Side-chain swaps in an antibody against a DUF503 protein

The target is a bacterial DUF503 domain-containing protein: MVIGAATFELEITDGVTLKDKRQVVRSLLDRLRHQLRVAAAEVDDLNSRQFATIAVVTVSNKDAVVHRTLAYANTLVTSEPRVQVMDFRTEIL

The starting antibody Fv, with heavy (HC) and light (LC) chains each numbered sequentially: VH: EVQLVESGGGLVQPGGSLRLSCAASGFTVSTHVMHWVRQATGKGLEWVSGITAVGKLFYPDSVKGRFTISRENAKNSLYLQMNSLRAGDTAVYYCARRSDSIFTLIFALDVWGQGTTVTVSS VL: DIQMTQSPSTLSASVGDRVTITCRASQSIDNRLAWYQQKPGKAPKLLIYKASNLYSGVPSRFSGSGSGTEFTLTISSLQPDDFATYYCKQRDYPPTFGQGTKVEIK

Predicted complex (target, then binder):
Amino acid sequence: MVIGAATFELEITDGVTLKDKRQVVRSLLDRLRHQLRVAAAEVDDLNSRQFATIAVVTVSNKDAVVHRTLAYANTLVTSEPRVQVMDFRTEIL
Amino acid sequence: EVQLVESGGGLVQPGGSLRLSCAASGFTVSTHVMHWVRQATGKGLEWVSGITAVGKLFYPDSVKGRFTISRENAKNSLYLQMNSLRAGDTAVYYCARRSDSIFTLIFALDVWGQGTTVTVSS
Amino acid sequence: DIQMTQSPSTLSASVGDRVTITCRASQSIDNRLAWYQQKPGKAPKLLIYKASNLYSGVPSRFSGSGSGTEFTLTISSLQPDDFATYYCKQRDYPPTFGQGTKVEIK
């Protein structure tokens, strides 16, 4: 059993309110869940209008599948024009 | 054991250049956010540069265009190239690591080197 | 840029005293604040992260509180090892430190 986790530290580049940030983050989390079938949540900076920290978790019986899924998650997040990825980190459990 | 060791400090004339090095052991530099922080004698701490794990670079206006942060993954080392040095750049320069556990989300500078001294004097 | 203002700049205290240091941010930083201790000739050490969380290995007499723009570091019973300078730091970009609070023996 291989468990992969990733965190994304994001700056919200568009919008001026906490509501604006939350709409961007919600949209991103929904796409991660739908397209990649991962568990995803905002895990820190919940009350910041400028920043968000989101996490993704996936499981497989194959290391290669876990690594590929986390790489796709990074591509999805980095292609979102309303955020800038300040940092991205993964761990394999 | 996690450790950071700075080197490359010295005496330099105004307008000169100096390159600081920070050798890391016990962790991989490229997987962490790394910072340079300086402190003039008898003064407070001042952040002067950062590099994220994804390679995004950050500088305050006071050093932007003059200082360049970089890393060399093969040597597990962080660098600060300082050009066009001024008297106001005289300080002890610390290398610091941001804690990077995805489970605790500390996001604070948990490991510091002992510093290297830069003196800019005519 | 976010300006961090500490008070007092210097504080004289005796062993056993309760010590309180405050830090104010020029705009809301939520809980994105850490406290550091620095002794002369040494690098800073992390004490508190996310405004109120005690870093591993830090004595329980240290505590932090606050959110938004106003933050407090408290030492419940000052010990000889606690005579040092204390800095708050916010972690938005660009990161900025308070000017420091020196805690001296009375």
């Amino acid at each position: 059993m291989v468990i992969g986790a990733a965190t994304f530290e994001l700056e919200i580049t568009d919008g001026v309110t906490l509501k604006d940030k939350r709409q961007v983050v919600r949209s991103l989390l929904d796409r991660l869940r739908h397209q990649l079938r991962v568990a995803a949540a905002e895990v820190d900076d919940l009350n910041s209008r400028q920043f968000a920290t989101i996490a993704v978790v996936t499981v497989s019986n194959k290391d290669a599948v876990v690594h590929r899924t986390l790489a796709y998650a990074n591509t999805l997040v980095t292609s979102e024009p309303r955020v800038q990825v300040m940092d991205f980190r993964t761990e394999i459990l | 054991e996690v450790q950071l060791v700075e080197s490359g400090g010295g005496l330099v004339q105004p307008g000169g250049s100096l390159r600081l090095s920070c050798a890391a052991s016990g962790f991989t530099v490229s997987t962490h956010v790394m910072h340079w922080v300086r402190q003039a004698t008898g003064k407070g701490l001042e952040w002067v540069s950062g590099i994220t794990a994804v390679g995004k670079l950050f500088y305050p206006d006071s050093v932007k265009g003059r200082f360049t942060i970089s890393r060399e993954n093969a040597k597990n080392s962080l660098y600060l190239q300082m050009n066009s040095l001024r008297a106001g750049d005289t300080a002890v320069y610390y290398c610091a690591r941001r804690s990077d556990s995805i489970f605790t989300l500390i996001f604070a500078l948990d490991v510091w080197g002992q510093g290297t001294t830069v003196t800019v004097s005519s | 840029d976010i300006q961090m203002t500490q008070s007092p700049s210097t504080l004289s205290a005796s062993v056993g005293d309760r010590v309180t240091i405050t830090c104010r941010a020029s705009q809301s930083i939520d809980n994105r604040l850490a406290w550091y201790q620095q002794k002369p000739g040494k690098a800073p050490k992390l004490l508190i992260y996310k405004a109120s969380n005690l870093y591993s290995g830090v004595p329980s007499r240290f505590s932090g509180s606050g959110s938004g723009t106003e933050f407090t570091l408290t030492i419940s019973s000052l010990q000889p090892d606690d005579f040092a300078t204390y800095y708050c730091k916010q972690r938005d970009y660009p990161p900025t430190f308070g000017q420091g609070t020196k805690v001296e023996i009375k």

All structures and outcomes here are computed, not measured.

The first candidate swaps HC Ala53 to Asn and LC Asp30 to His, and ranks far worse than the starting design, the initial reference. HC Ala53 hydrogen-bonds through its backbone to target Asp87, while LC Asp30 rests against target Asn47. The altered antibody cannot be placed reliably on the target, so its contacts are unknown.

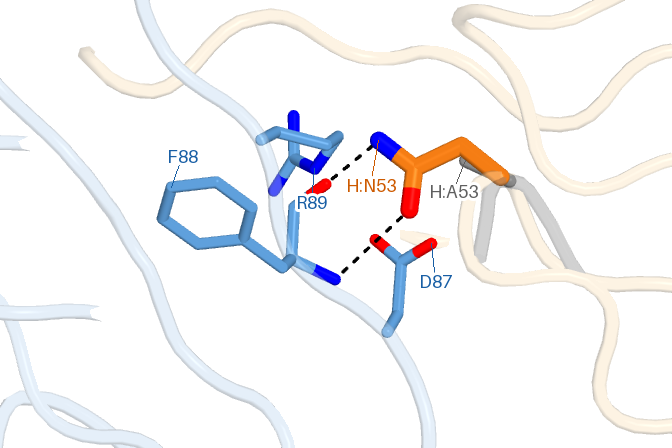
HC Ala53 to Asn, with the old side chain gray, the new one orange, and target Asp87, Phe88 and Arg89 blue. Only one of the repeated predictions is pictured each time, with dashes for its possible hydrogen bonds; a bond that most other predictions lack is treated as absent in the text.

Swapping HC Val54 to Arg and HC Asp100 to Tyr also ranks far worse. The valine lies against target Asp87 and Phe88, and the aspartate forms a salt bridge with target Arg89. No dependable complex emerges, perhaps because arginine fits a compact hydrophobic contact poorly, or because tyrosine cannot keep the bridge.

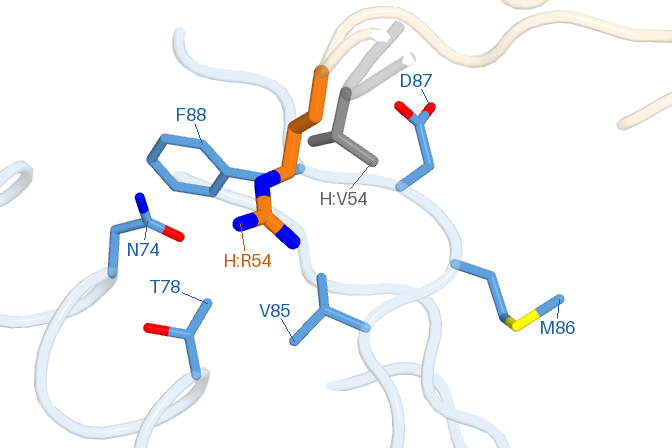
HC Val54 to Arg, near target Met86, Asp87 and Phe88.

With HC Lys56 to Ile and LC Asp30 to Glu, the antibody is predicted to bind far more weakly. The lysine hydrogen-bonds to target Gln84 and lies along Met86. Isoleucine's side chain cannot make that bond, and glutamate may overreach near target Asn47, but the new geometry is too uncertain to tell.

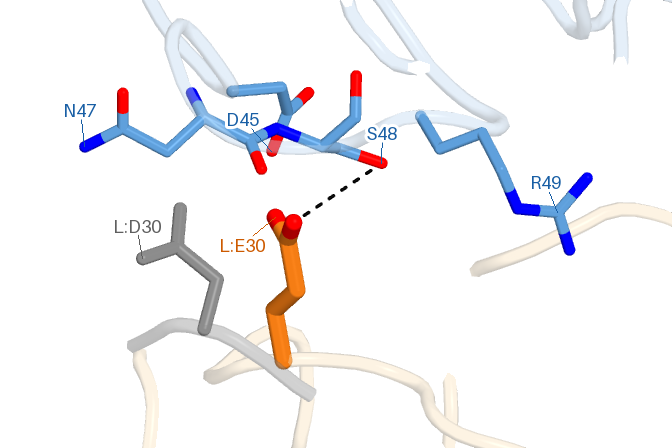
LC Asp30 to Glu, beside target Asp45, Asn47 and Ser48.

A candidate combining HC Thr52 to Lys, HC Arg98 to Tyr and HC Leu105 to Arg ranks far worse. In the reference, the threonine hydrogen-bonds to the backbone of target Met86, the arginine pairs with target Glu9 and Asp87, and the leucine covers target Val43 and Asp44. The candidate has no clear placement, suggesting that positive charges elsewhere may not replace a well-positioned one.

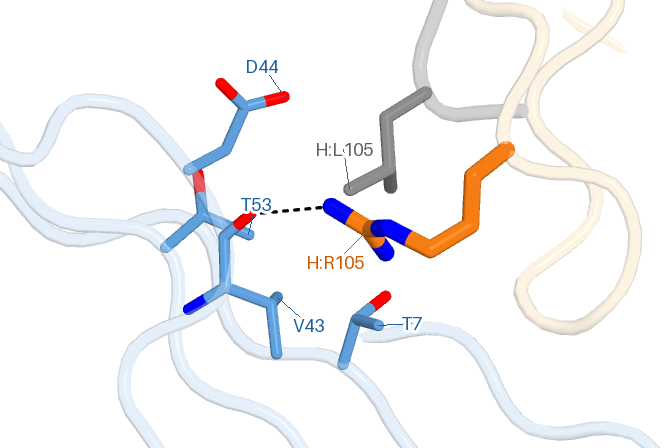
HC Leu105 to Arg, near target Thr7, Val43 and Asp44.

HC Arg98 to Gly with HC Asp100 to Ala ranks far worse and yields no trustworthy structure. Alanine removes a negative charge close to target Asp87, but the swaps also delete the groups that form salt bridges with target Glu9, Asp87 and Arg89. Glycine may additionally loosen the loop.

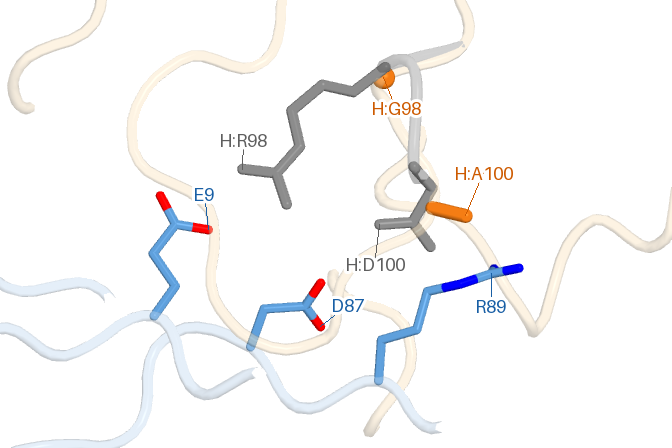
HC Arg98 to Gly and Asp100 to Ala, overlaid on the reference with target Glu9, Asp87 and Arg89.

Far weaker binding is predicted for HC Ser101 to Tyr, HC Leu105 to His and LC Asp92 to Met. The serine has no steady partner, the leucine meets target Val43 and Asp44, and the aspartate meets target Phe51. Methionine might seem to suit an aromatic neighbor, but without a reliable complex the cause remains open.

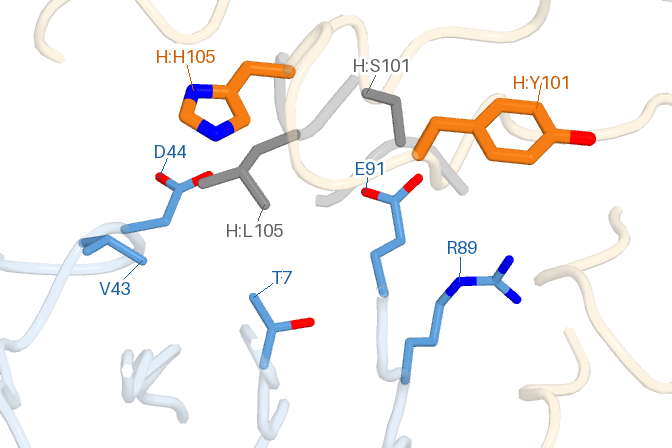
HC Leu105 to His and Ser101 to Tyr, with target Val43, Asp44, Arg89 and Glu91.

The next candidate carries HC Asp100 to Leu, HC Ser101 to Tyr, LC Arg32 to Ser and LC Lys50 to Arg, and ranks far worse. Originally LC Arg32 pairs with target Asp45, and LC Lys50 with target Asp44. The new contacts are unresolved, though removing the charged partners of target Asp45 and Arg89 is a plausible cost.

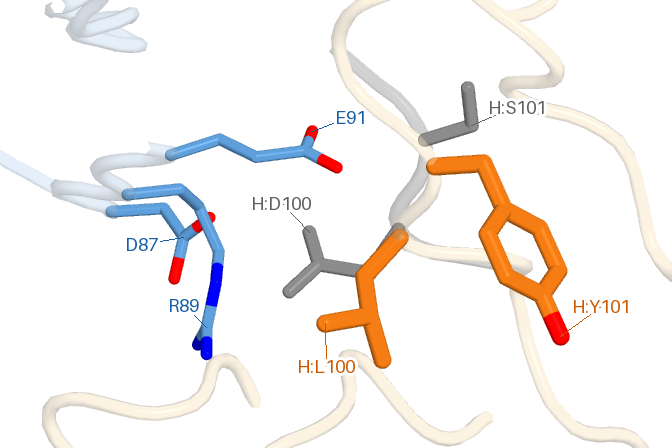
HC Asp100 to Leu and Ser101 to Tyr, near target Asp87, Arg89 and Glu91.

Changing HC Thr31 to Arg and HC Phe107 to Val ranks far worse. HC position 31 trades its backbone hydrogen bond with target Arg89 for a bond to the backbone of target Thr90. The phenylalanine leans on target Asp44, whereas valine only grazes Glu9. LC Arg91 gains a salt bridge to target Asp44, but HC Val54 leaves target Phe88 and LC Tyr93 leaves target Met86, suggesting a looser fit.

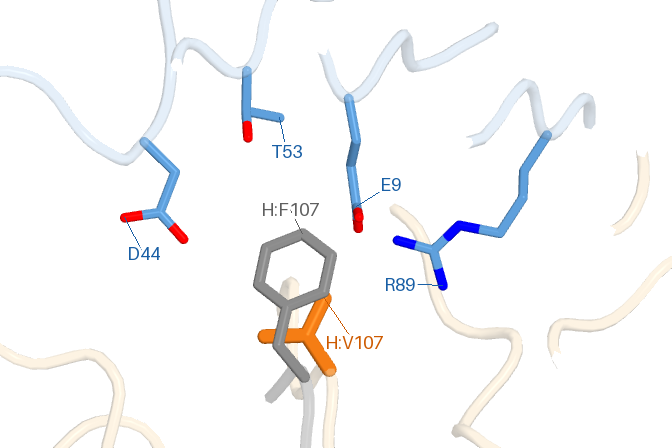
HC Phe107 to Val, among target Glu9, Asp44 and Thr53.

Together, HC Lys56 to Gln, HC Phe103 to Gln and HC Leu105 to Asp rank far worse, with no settled binding geometry. The lysine contacts target Gln84 and Met86, and the phenylalanine covers target Glu91 and Leu93. The swaps probably sacrifice hydrophobic contact, and an aspartate replacing the leucine could repel target Asp44.

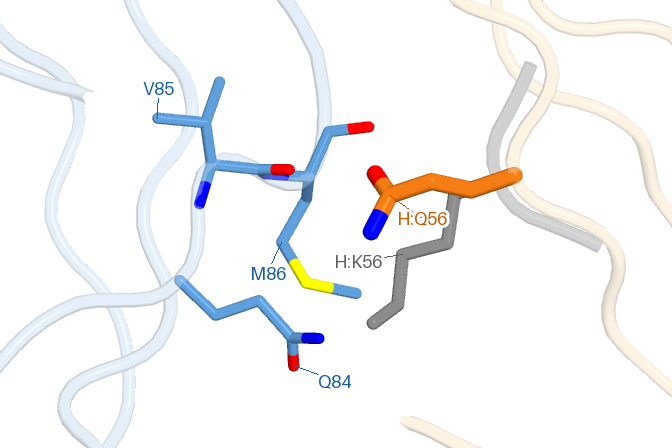
HC Lys56 to Gln, overlaid on the reference with target Gln84, Val85 and Met86.

A candidate with HC His32 to Asn, HC Ala53 to Ser and LC Leu33 to Phe ranks better and becomes the reference. Serine keeps alanine's backbone bond to target Asp87 and adds hydrogen bonds to that residue and the backbone of Phe88. LC Arg91 also gains a salt bridge to target Glu9. HC position 32 still only brushes target Arg89, and LC position 33 still lacks a steady contact. The small hydroxyl is an appealing explanation, although its effect is not isolated.

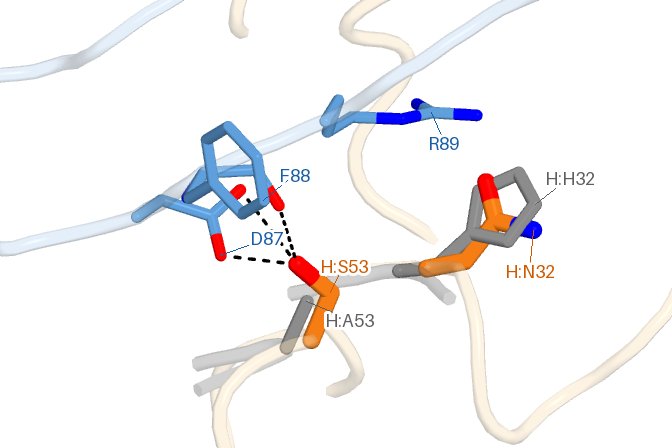
HC Ala53 to Ser and His32 to Asn, beside target Asp87, Phe88 and Arg89.

Swapping HC Asp100 to Thr, HC Phe107 to Pro, LC Arg91 to Phe and LC Tyr93 to Phe ranks far worse than this new reference. There, the aspartate pairs with target Arg89, the phenylalanine now rests on target Glu9, the arginine bridges target Glu9 and Asp45, and the tyrosine touches target Met86. No credible complex results; lost charge pairs or a loop distorted by proline could be responsible.

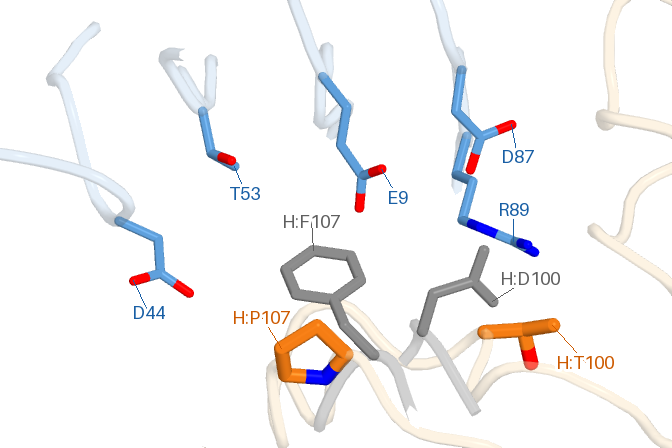
HC Asp100 to Thr and Phe107 to Pro, with target Glu9, Asp44, Asp87 and Arg89.

HC Arg98 to Ala with LC Arg32 to Val is predicted to bind far more weakly. Between them, these arginines pair with target Glu9, Asp87 and Asp45, and LC Arg32 also lies against target Phe51. The candidate's placement is uncertain, but small nonpolar groups presumably leave this acidic surface poorly compensated.

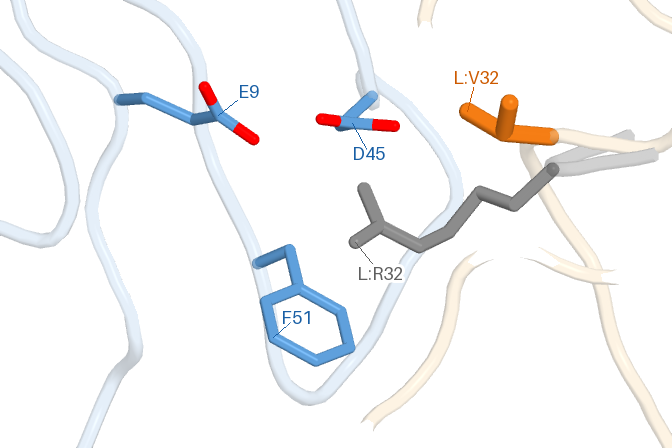
LC Arg32 to Val, overlaid on the reference with target Glu9, Asp45 and Phe51.

The combination of HC Val54 to Ile, HC Ser99 to Asp, HC Phe107 to Tyr and LC Asp92 to Asn ranks better and is carried forward as the reference. Isoleucine retains the contacts with target Asp87 and Phe88 and adds a backbone hydrogen bond to Asp87. The ring at HC 107 stays on target Glu9, LC 92 stays on target Phe51, and HC 99 remains without a steady partner. Meanwhile HC Ile102 loses target Arg89 and LC Tyr93 loses target Met86. Largely conserving side-chain shape may help, but no single swap can take the credit.

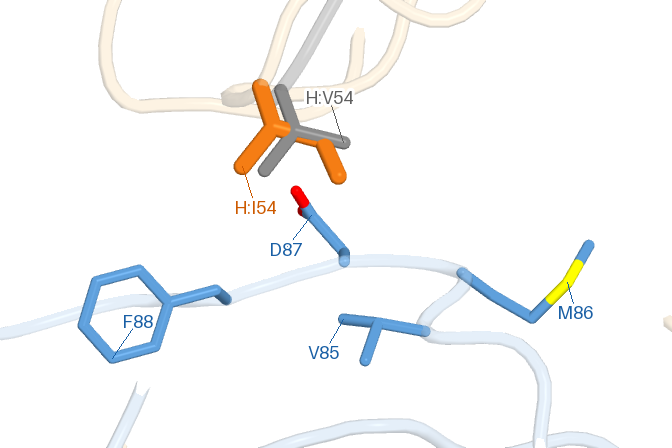
HC Val54 to Ile, alongside target Val85 through Phe88.

With HC Thr31 to Glu and HC Asp100 to Ser, the candidate ranks about the same, and neither swap is kept. Glutamate turns a now marginal contact with target Arg89 into a backbone hydrogen bond, without forming a salt bridge. Serine preserves aspartate's backbone bond and packing with Arg89 while removing the like charge near target Asp87. In this reference the aspartate already lacks its salt bridge, so there may be little to lose.

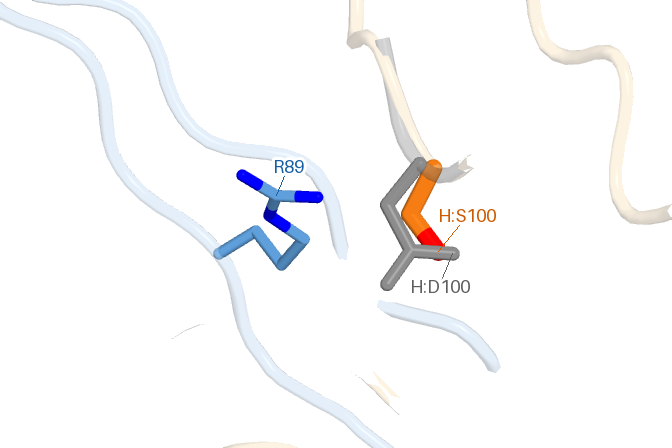
HC Asp100 to Ser, beside target Arg89.

HC Leu105 to Tyr with HC Tyr107 to Arg ranks worse. The new tyrosine extends leucine's contact with target Val43 to Thr7 and Asp44. The arginine exchanges ring packing on target Glu9 for a salt bridge to Asp44 and a hydrogen bond to Thr53, and LC Arg91 also pairs with target Asp44. These richer contacts do not explain the decline, though crowding or the cost of burying charge might.

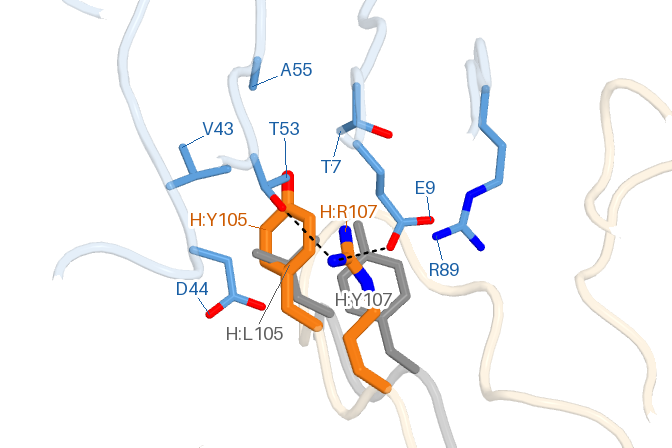
HC Leu105 to Tyr and Tyr107 to Arg, among target Thr7, Glu9, Val43, Asp44 and Thr53.

A candidate pairing HC Asp100 to Ser with LC Pro95 to Ile is predicted to bind more tightly and becomes the reference. Serine again holds target Arg89 without placing a negative charge near Asp87. Neither residue at LC 95 steadily touches the target, and LC Arg91 loses its bridge to target Asp45. Relief of repulsion may contribute, but the same serine brings no gain alongside HC Glu31, so the accompanying swap appears to matter.

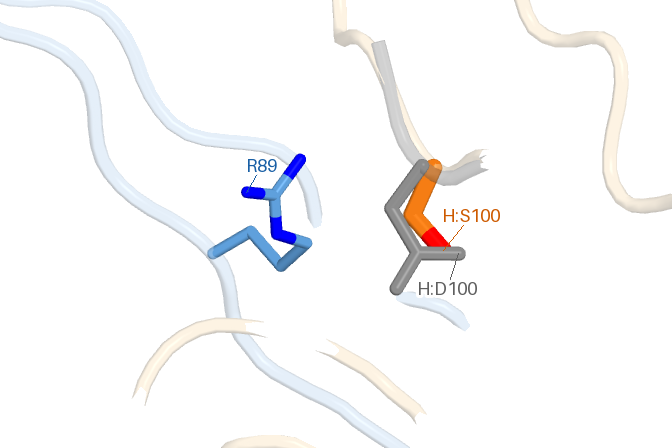
HC Asp100 to Ser, with target Arg89.

Swapping HC Lys56 to Arg, HC Ser100 to Gln, HC Tyr107 to His and LC Arg32 to Thr ranks worse. HC 56 keeps its contacts with target Val85 and Met86, and HC 100 those with target Arg89, but histidine scarcely reaches target Glu9. Threonine touches target Asp44 in place of Asp45 and Phi51. LC Lys50 loses its bridge to target Asp44, and LC Asp30 its hydrogen bond to target Ser48. These losses seem to outweigh added packing by HC Thr52 and Ile54 around target Met86.

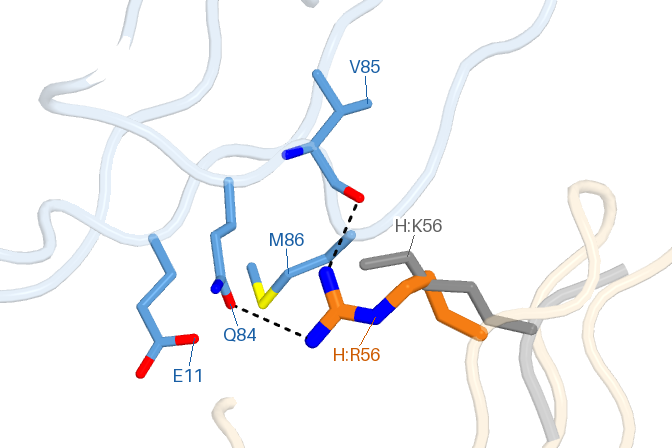
HC Lys56 to Arg, near target Gln84, Val85 and Met86.

The best design carries HC Asn32, Ser53, Ile54, Asp99, Ser100 and Tyr107 with LC Phe33, Asn92 and Ile95. It ranks far better than the start and has a confidently predicted interface.

Its sequence: VH: EVQLVESGGGLVQPGGSLRLSCAASGFTVSTNVMHWVRQATGKGLEWVSGITSIGKLFYPDSVKGRFTISRENAKNSLYLQMNSLRAGDTAVYYCARRDSSIFTLIYALDVWGQGTTVTVSS VL: DIQMTQSPSTLSASVGDRVTITCRASQSIDNRFAWYQQKPGKAPKLLIYKASNLYSGVPSRFSGSGSGTEFTLTISSLQPDDFATYYCKQRNYPITFGQGTKVEIK

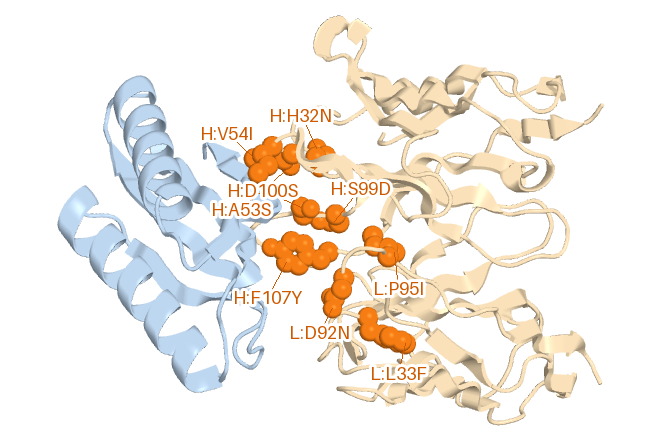
The whole final complex, with the target pale blue, the antibody pale orange and the changed side chains as orange spheres.

Because the swaps come in groups, preferences at single positions are inferences. Along the target strand from Val85 to Arg89, the predictions favor hydrogen bonding and compact packing: a small hydroxyl at HC 53, a branched hydrophobic residue at HC 54, lysine at HC 56, and a small neutral residue at HC 100 whose backbone holds target Arg89.

Opposite the target's acidic patch, they favor keeping HC Arg98 and LC Arg91 on Glu9, LC Arg32 on Asp45 and LC Lys50 on Asp44, with phenylalanine or tyrosine at HC 107. Hydrophobic HC Ile102, Phe103 and Leu105 cover the target around Ala5, Leu93 and Val43, respectively. The predictions disfavor removing those arginines, making the hydrophobic contacts polar or charged, and shrinking the ring at HC 107.